# Nanobody design against a Mut7-C RNAse domain-containing protein

The target was a Mut7-C RNAse domain-containing protein from Ignavibacteria.

Target sequence: MKFAVDVMLGRVAKWLRMIGYDASYDRGITPDKLAEQANQEGRIVLTRNHEWPPPVAPQQVYVLTAHRYWEQLRQVVEHFQLDWKTNAFTRCTECNVPLNRVPLESVIERVPEKVRTLKTEFFECPQCKRVYWHGAHVANTLKRLEQWLGEQKEVSHSDFSG

Starting nanobody, numbered sequentially along the chain: QVQLQESGGGLVQAGGSLRLSCAASGSTSSINIMGWYRQAPGKEREFVATIAYAGTTLYADSVKGRFTISRDNAKNTVYLQMNSLKPEDTAVYYCAVETWDGSDTGDNFDYWGQGTQVTVSS

Predicted complex (target, then binder):
């Protein structure tokens, strides 16, 4: 499932990429070009607007009604029943391409000295060469995703007493 | 870090016009969406208008046809032309900026101005 994201929804595009989905975004695109590109590439357009200028309308469109971007992200995840856990952190948020796992030696000059001693995996965007690793930032991001996208749960056991 | 400087507020008669400006400075290369919000005394802050980098606009229903948002990307400045002003437009108007590389707080806008008072007398 691939998305084409409206210019007003750039933060949603970033977060869809964060959870592993192909979400195209171009802050300079016009509505007619967005629809044309989405139709050619088989993408679902995400937008806040119902109206499309002639001559091209998107074949697949979902209109977001929430005001905050985390709620907009939740709308998309719930509507399309997206898995937000399994493929998190597998795609470059800037380039929208899959990340490559790389040995530390190939990227050592581009990582902080303290990170060089960690026993962790390293990843590189093949396009922009940005380096990623799984550390405290990833753990904090997962906590935030759980807050935004996790199921709302009441007390799970009725036999618990205070 | 982005700093926002608002100007153009003031007192105006009903039916009159004002033009608000908001200039962004600092780390401006990542600025994406710019916009205006307002807050009247005793009310929650409400959306007025936003404008995307390439010029696509969105307006609150209460201001459509009367207010026009525009931006100058070379100056990193957003404008709000307010025509046919009504007493109910009286509020503090806030400039807001979304950056592509902004914080993961859940809010749409990462930076806010201090606000400029607009007062519309009958």
């Amino acid at each position: 499932m691939k998305f084409a994201v409206d210019v007003m929804l750039g933060r949603v595009a970033k977060w869809l990429r964060m959870i592993g989905y192909d979400a195209s975004y171009d802050r300079g695109i016009t509505p007619d070009k967005l629809a044309e590109q989405a139709n050619q590439e088989g993408r679902i357009v995400l937008t806040r607007n119902h109206e499309w200028p002639p001559p091209v309308a998107p074949q697949q469109v979902y209109v977001l009604t929430a005001h905050r971007y985390w709620e907009q992200l939740r709308q998309v995840v719930e509507h399309f029943q997206l898995d937000w856990k399994t493929n998190a952190f597998t795609r470059c948020t800037e380039c929208n391409v899959p990340l490559n796992r790389v040995p530390l030696e190939s990227v050592i000059e581009r990582v902080p000295e303290k990170v060089r001693t960690l026993k962790t995996e390293f990843f590189e965007c093949p396009q922009c060469k940005r380096v990623y690793w799984h550390g405290a930032h990833v753990a904090n991001t997962l906590k935030r995703l759980e807050q935004w996208l996790g199921e709302q749960k009441e007390v799970s056991h009725s036999d618990f007493s205070g | 870090q982005v700093q926002l400087q608002e100007s153009g507020g003031g007192l105006v008669q009903a039916g009159g016009s004002l033009r608000l400006s908001c200039a962004a400075s600092g780390s401006t290369s990542s600025i994406n969406i710019m916009g205006w919000y307002r807050q009247a005394p005793g009310k929650e802050r409400e959306f007025v208008a936003t404008i995307a980098y390439a010029g696509t606009t969105l307006y609150a229903d209460s201001v459509k046809g009367r207010f026009t948002i525009s931006r100058d990307n070379a100056k990193n400045t957003v404008y709000l032309q307010m025509n046919s002003l009504k007493p109910e437009d009286t509020a503090v108007y806030y400039c807001a900026v979304e950056t592509w590389d902004g914080s993961d707080t859940g809010d749409n806008f990462d930076y806010w101005g201090q606000g400029t008072q607009v007062t519309v007398s009958s």

All structures and binding outcomes here were computed, and none was measured.

## The margins of the interface

The first variant, I51G, was less likely to bind than the starting design, by the model. Ile51 in the binder's CDR2 only grazed the target's Met8, as did glycine, so the contacts did not explain the loss. Removing a branched hydrophobic side chain may have deprived the loop of internal support. The starting design remained the template, the best design so far, on which each variant was built.

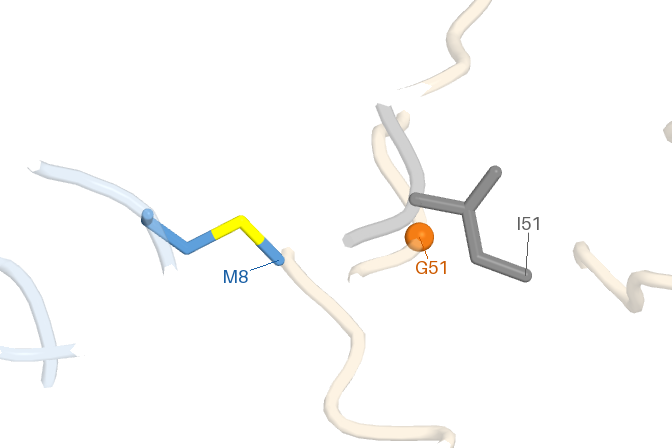
I51G beside the target's Met8, with the old side chain in gray, the new one in orange and target residues in blue. In every panel, a dashed line is a polar contact in that particular model; a bond that most other predictions lack is treated as absent in the text.

T105I, in CDR3, had a negative predicted effect and was dropped. Thr105 had only brushed the target's Tyr69, whereas isoleucine packed against the target's Arg144 and Trp148. Elsewhere, the binder's Trp100 lost its packing on the target's Glu94, Ser103 its backbone hydrogen bond to the target's Arg11, and Asp104 its packing on the target's Trp15. The new hydrophobic contact apparently came at the expense of the rest of the loop.

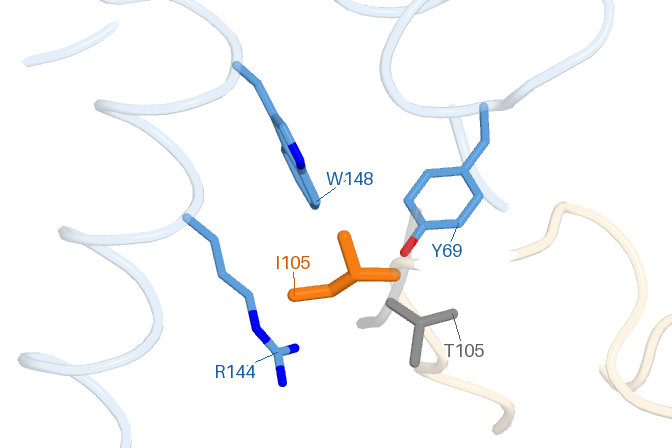
T105I with the target's Tyr69, Arg144 and Trp148.

With I31P, in CDR1, the modelled interface was about as good as before, and the template stood. Proline gave up the backbone hydrogen bond from Ile31 to the target's Arg27. The binder's Ser30 and Asn32 formed hydrogen bonds to that arginine instead, though Asn32 let go of the target's Tyr25. The neighbors seem to have compensated.

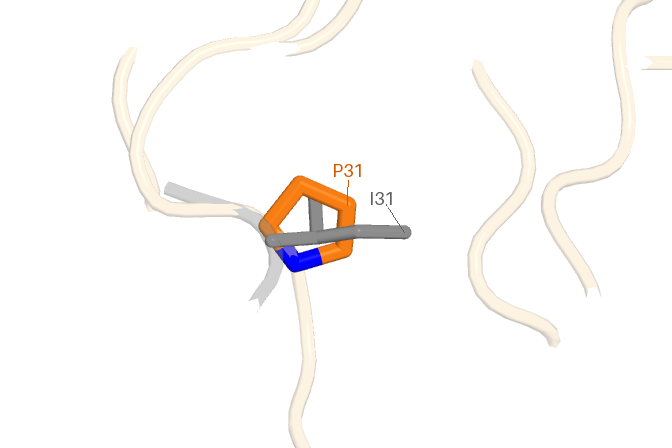
I31P, with no target residue near enough to be drawn.

T50Y was expected to be a much weaker binder and was discarded. Thr50 in CDR2 had made only glancing contact with the target's Met8, and with tyrosine the model could not place the nanobody reliably. A plausible reading is that there was no room for an aromatic ring.

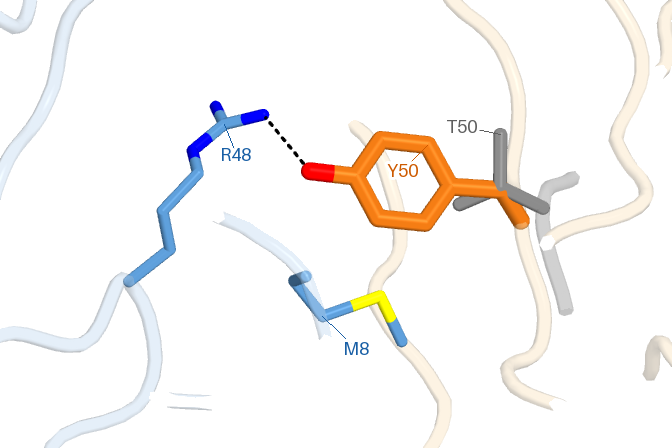
T50Y with the target's Met8 and Arg48.

## CDR2 and CDR1 against the target's loops

L58E improved the modelled interface and became the template. Leu58 in CDR2 had packed against the target's Arg48, and glutamate turned that contact into a salt bridge. Pairing with the arginine's positive charge probably suited this site better than hydrophobic contact, enough to outweigh the loss of the backbone hydrogen bond between the binder's Ser103 and the target's Arg11.

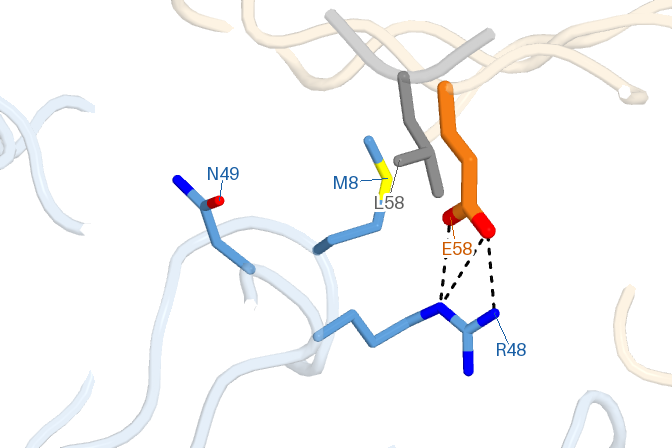
L58E with the target's Met8, Arg48 and Asn49.

N32E made binding far less likely, by the model, and was set aside. Asn32 in CDR1 had hydrogen-bonded to the target's Tyr25, but the glutamate variant yielded no dependable complex to inspect. Its longer, charged side chain was evidently a poor match for this template, for reasons the contacts could not show.

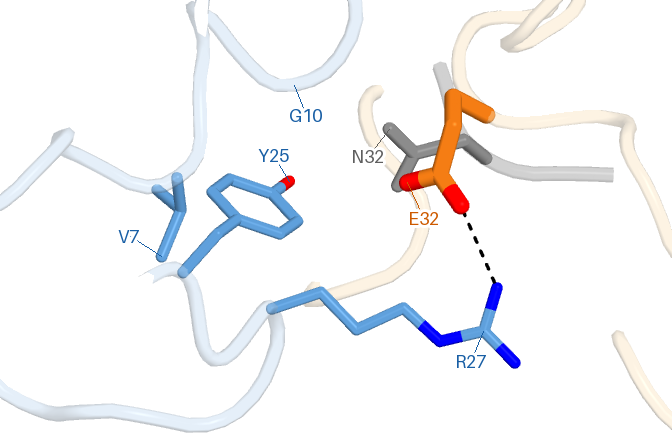
N32E with the target's Val7, Gly10, Tyr25 and Arg27.

A54N was expected to be a stronger binder and was carried forward alongside L58E. Ala54 in CDR2 had rested on the target's Gly28. Asparagine kept that contact, reached the target's Val7 and hydrogen-bonded to the backbone of its Ile29. A short amide side chain can satisfy exposed backbone in a loop, which likely explains the gain, even though the binder's Trp100 lost its packing on the target's Gly10 and its hydrogen bond to the target's Glu94.

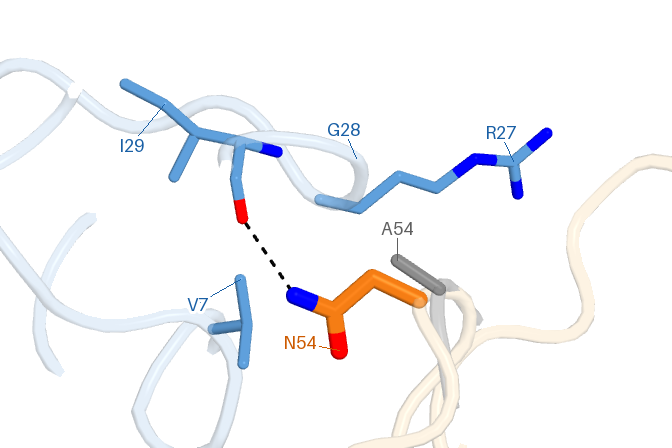
A54N with the target's Val7, Arg27, Gly28 and Ile29.

The predicted effect of N32D+N54A+T56V was strongly negative, so the template was unchanged. Asp32 lacked the hydrogen bond to the target's Tyr25, Ala54 lacked the one to its Ile29, and Val56 packed on its Val7 just as threonine had. The binder's Trp100 regained the contacts with the target's Gly10 and Glu94 but lost a backbone hydrogen bond to its Lys14. Undoing A54N probably contributed, although the large loss could not be assigned to any one mutation.

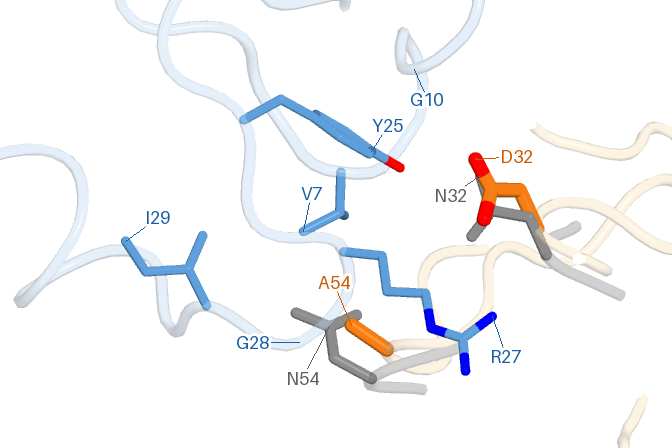
N54A and N32D with the target's Val7, Gly10, Tyr25, Arg27, Gly28 and Ile29.

With A52Y, the modelled interface deteriorated, and alanine was retained. Both side chains at this CDR2 position packed on the target's Val7 and Met8, so the ring found no new partner, while the binder's Thr56 lost its packing on Val7. The extra bulk may have crowded the loop. Trp100 again recovered its contacts with the target's Gly10 and Glu94, without rescuing the variant.

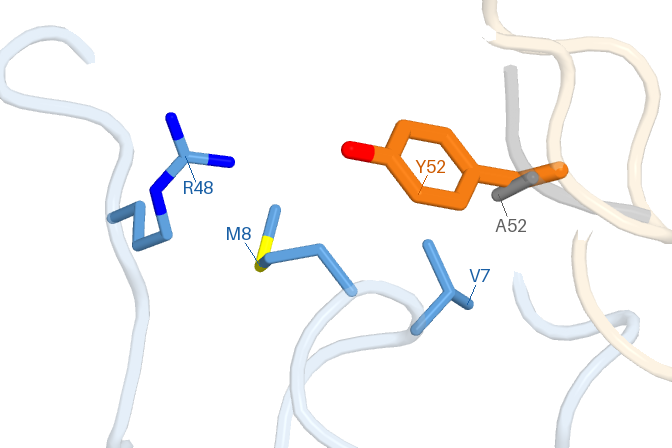
A52Y with the target's Val7, Met8 and Arg48.

## Around the target's arginines

N32E+E98R+N108D was more likely to bind, by the model, and all three mutations entered the template. Glu32 preserved the hydrogen bond to the target's Tyr25 and added packing on its Arg27. In CDR3, Arg98 packed on the target's Arg11 as glutamate had, despite bringing like charges together. Asp108 kept packing on the target's Arg68 and bonding to its Tyr69 backbone, lost the bond to its His67 backbone, and gained packing on its Trp70.

Elsewhere, the binder's Ser29 gained a backbone hydrogen bond to the target's Arg27 and Trp100 regained the target's Gly10 and Glu94, while Asp104 and Gly106 each gave up some contact. Since N32E alone had been strongly unfavorable, its effect evidently depended on context. Arg98 may have offset the added negative charge, but no variant separated these mutations or excluded a role for Asn54.

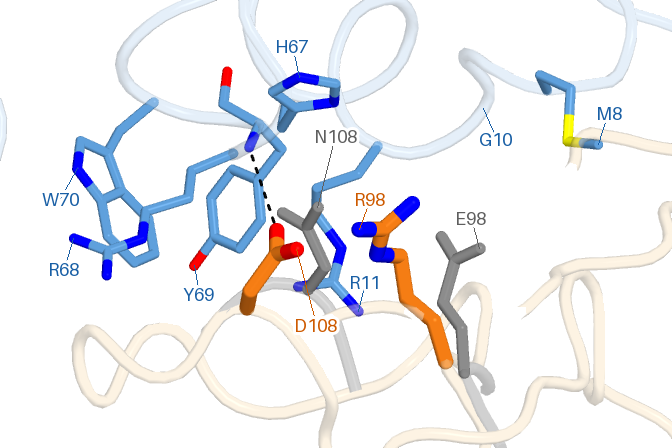
N108D and E98R with the target's Met8, Gly10, Arg11, His67, Arg68, Tyr69 and Trp70.

Y53W had a strongly negative predicted effect and was not kept. Tyr53 in CDR2 had packed against the target's Arg27, whereas tryptophan left the model without a convincing binding mode. Aromatic rings often pair well with arginine, but the larger indole perhaps did not fit here.

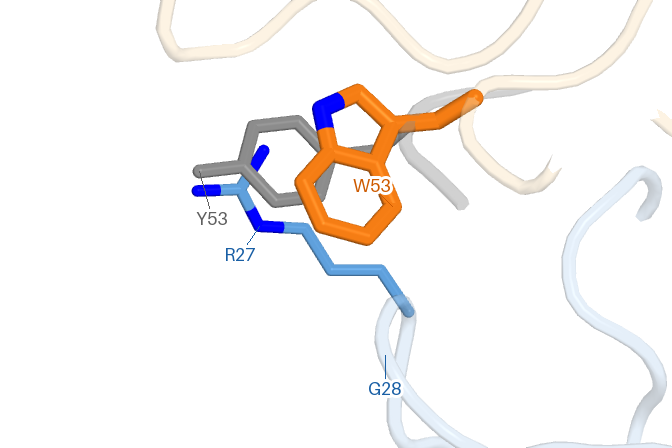
Y53W with the target's Arg27 and Gly28.

S29G, in CDR1, was expected to bind about as well as the template, which stayed in place. Glycine made the same backbone hydrogen bond to the target's Arg27 as serine, suggesting that the side chain mattered little.

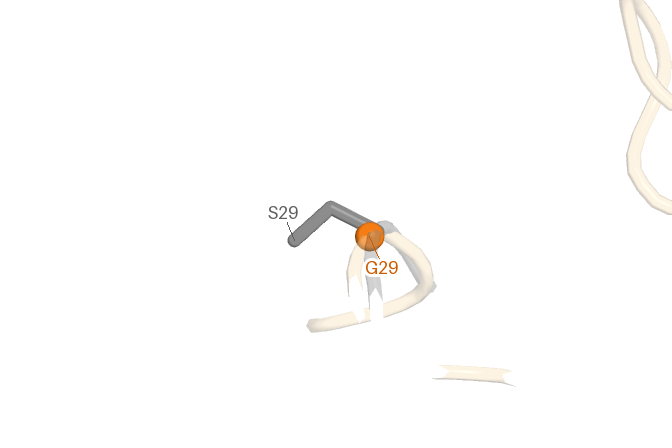
S29G, with no target residue within drawing range.

For E58K+T99V+D107E, the modelled interface deteriorated sharply, and none of the mutations was adopted. Lys58 replaced the salt bridge to the target's Arg48 with a close approach of positive charges. Val99 kept the backbone hydrogen bond to the target's Arg11, and Glu107, like aspartate, only skimmed its Tyr69 and Trp70. However, the binder's Asp108 lost its hold on those two residues. Charge reversal at position 58 was a likely contributor, consistent with L58E, but was not tested alone.

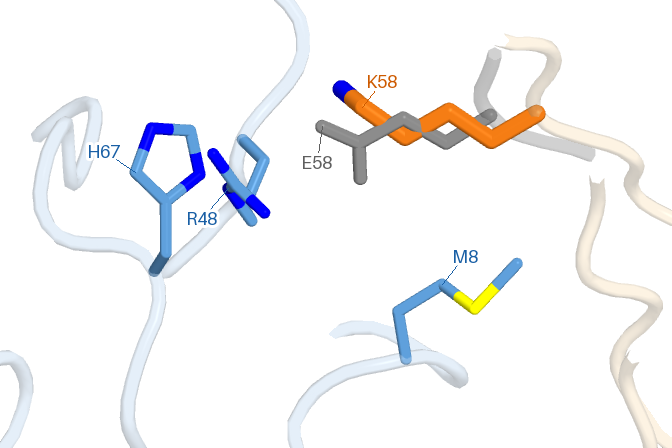
E58K with the target's Met8, Arg48 and His67.

## The surface around Tyr25 and Arg27

The predicted effect of S30D was neutral, and the template kept serine. Both residues at this CDR1 position lay at the fringe of the target's Arg27, and aspartate formed no salt bridge. Simply being near an opposite charge appeared to offer little.

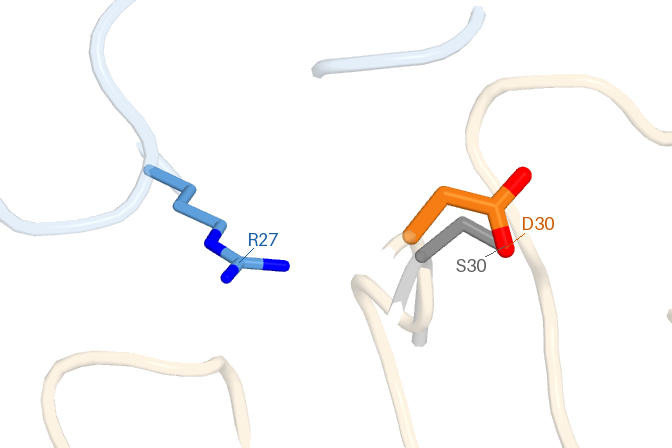
S30D with the target's Arg27.

E32K was far less likely to bind, by the model, so glutamate stayed. Glu32 had engaged the target's Tyr25 and Arg27, while lysine produced no trustworthy complex. Repulsion from the target's Arg11 and Arg27 was possible, but charge alone could not explain this position, where acidic residues had also appeared in poorly performing variants.

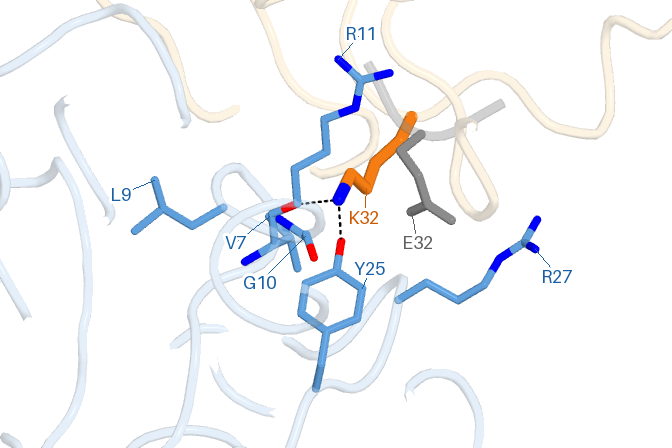
E32K with the target's Val7, Leu9, Gly10, Arg11, Tyr25 and Arg27.

W100L was expected to be a weaker binder and was not taken up. Trp100 in CDR3 had packed on the target's Gly10, Lys14, Arg17 and Tyr25, with a backbone hydrogen bond to Lys14 and a hydrogen bond to Glu94. Leucine retained only the packing on Gly10 and Tyr25. The binder's Glu32 shifted from the target's Tyr25 and Arg27 to its Gly10, and Asp104 gained a salt bridge to the target's Arg144. These gains apparently could not replace the indole's broad surface and hydrogen-bond donor.

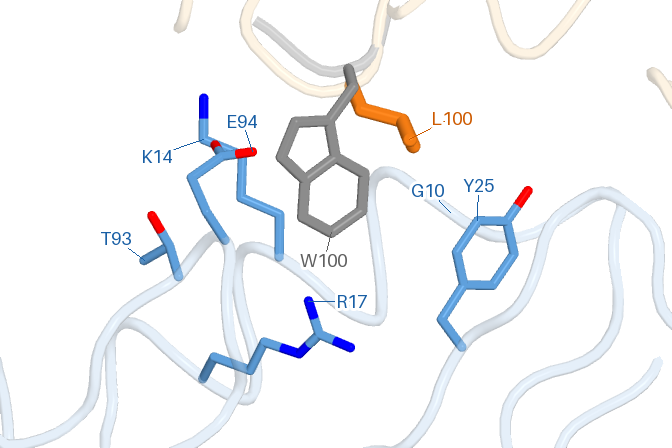
W100L with the target's Gly10, Lys14, Arg17, Tyr25, Thr93 and Glu94.

## What the predictions favor

The best design carried N32E+A54N+L58E+E98R+N108D. It had a confidently modelled interface and was expected to be a much stronger binder than the start.

Final sequence: QVQLQESGGGLVQAGGSLRLSCAASGSTSSIEIMGWYRQAPGKEREFVATIAYNGTTEYADSVKGRFTISRDNAKNTVYLQMNSLKPEDTAVYYCAVRTWDGSDTGDDFDYWGQGTQVTVSS

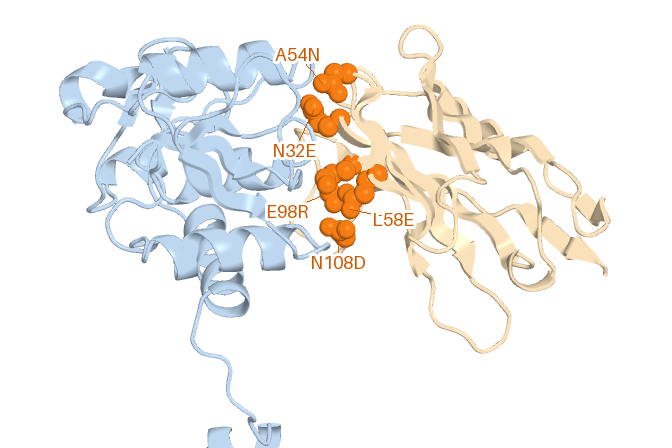
The final complex, with the target in pale blue, the binder in pale orange and side chains that differ from the start as orange spheres.

The predictions favor a binder with an acidic residue at position 58 for the target's Arg48, asparagine at 54 for its Ile29 backbone, and tryptophan at 100 to span the surface from its Gly10 to Glu94. The binder's Glu32, Arg98 and Asp108 are supported only as a set. Its Asp104 and Asp110, facing the target's Arg144 and Arg11, also contributed contacts but were never varied.

In CDR2, the models favor keeping Thr50 and Ala52 small, Ile51 in place and tyrosine at 53. Binder positions 29 to 31 tolerated the mutations tried, with no predicted gain. The changes to avoid are bulkier aromatics in CDR2, lysine at 32 and probably at 58, and added hydrophobic contact, as with Ile105, that costs CDR3 its existing interactions.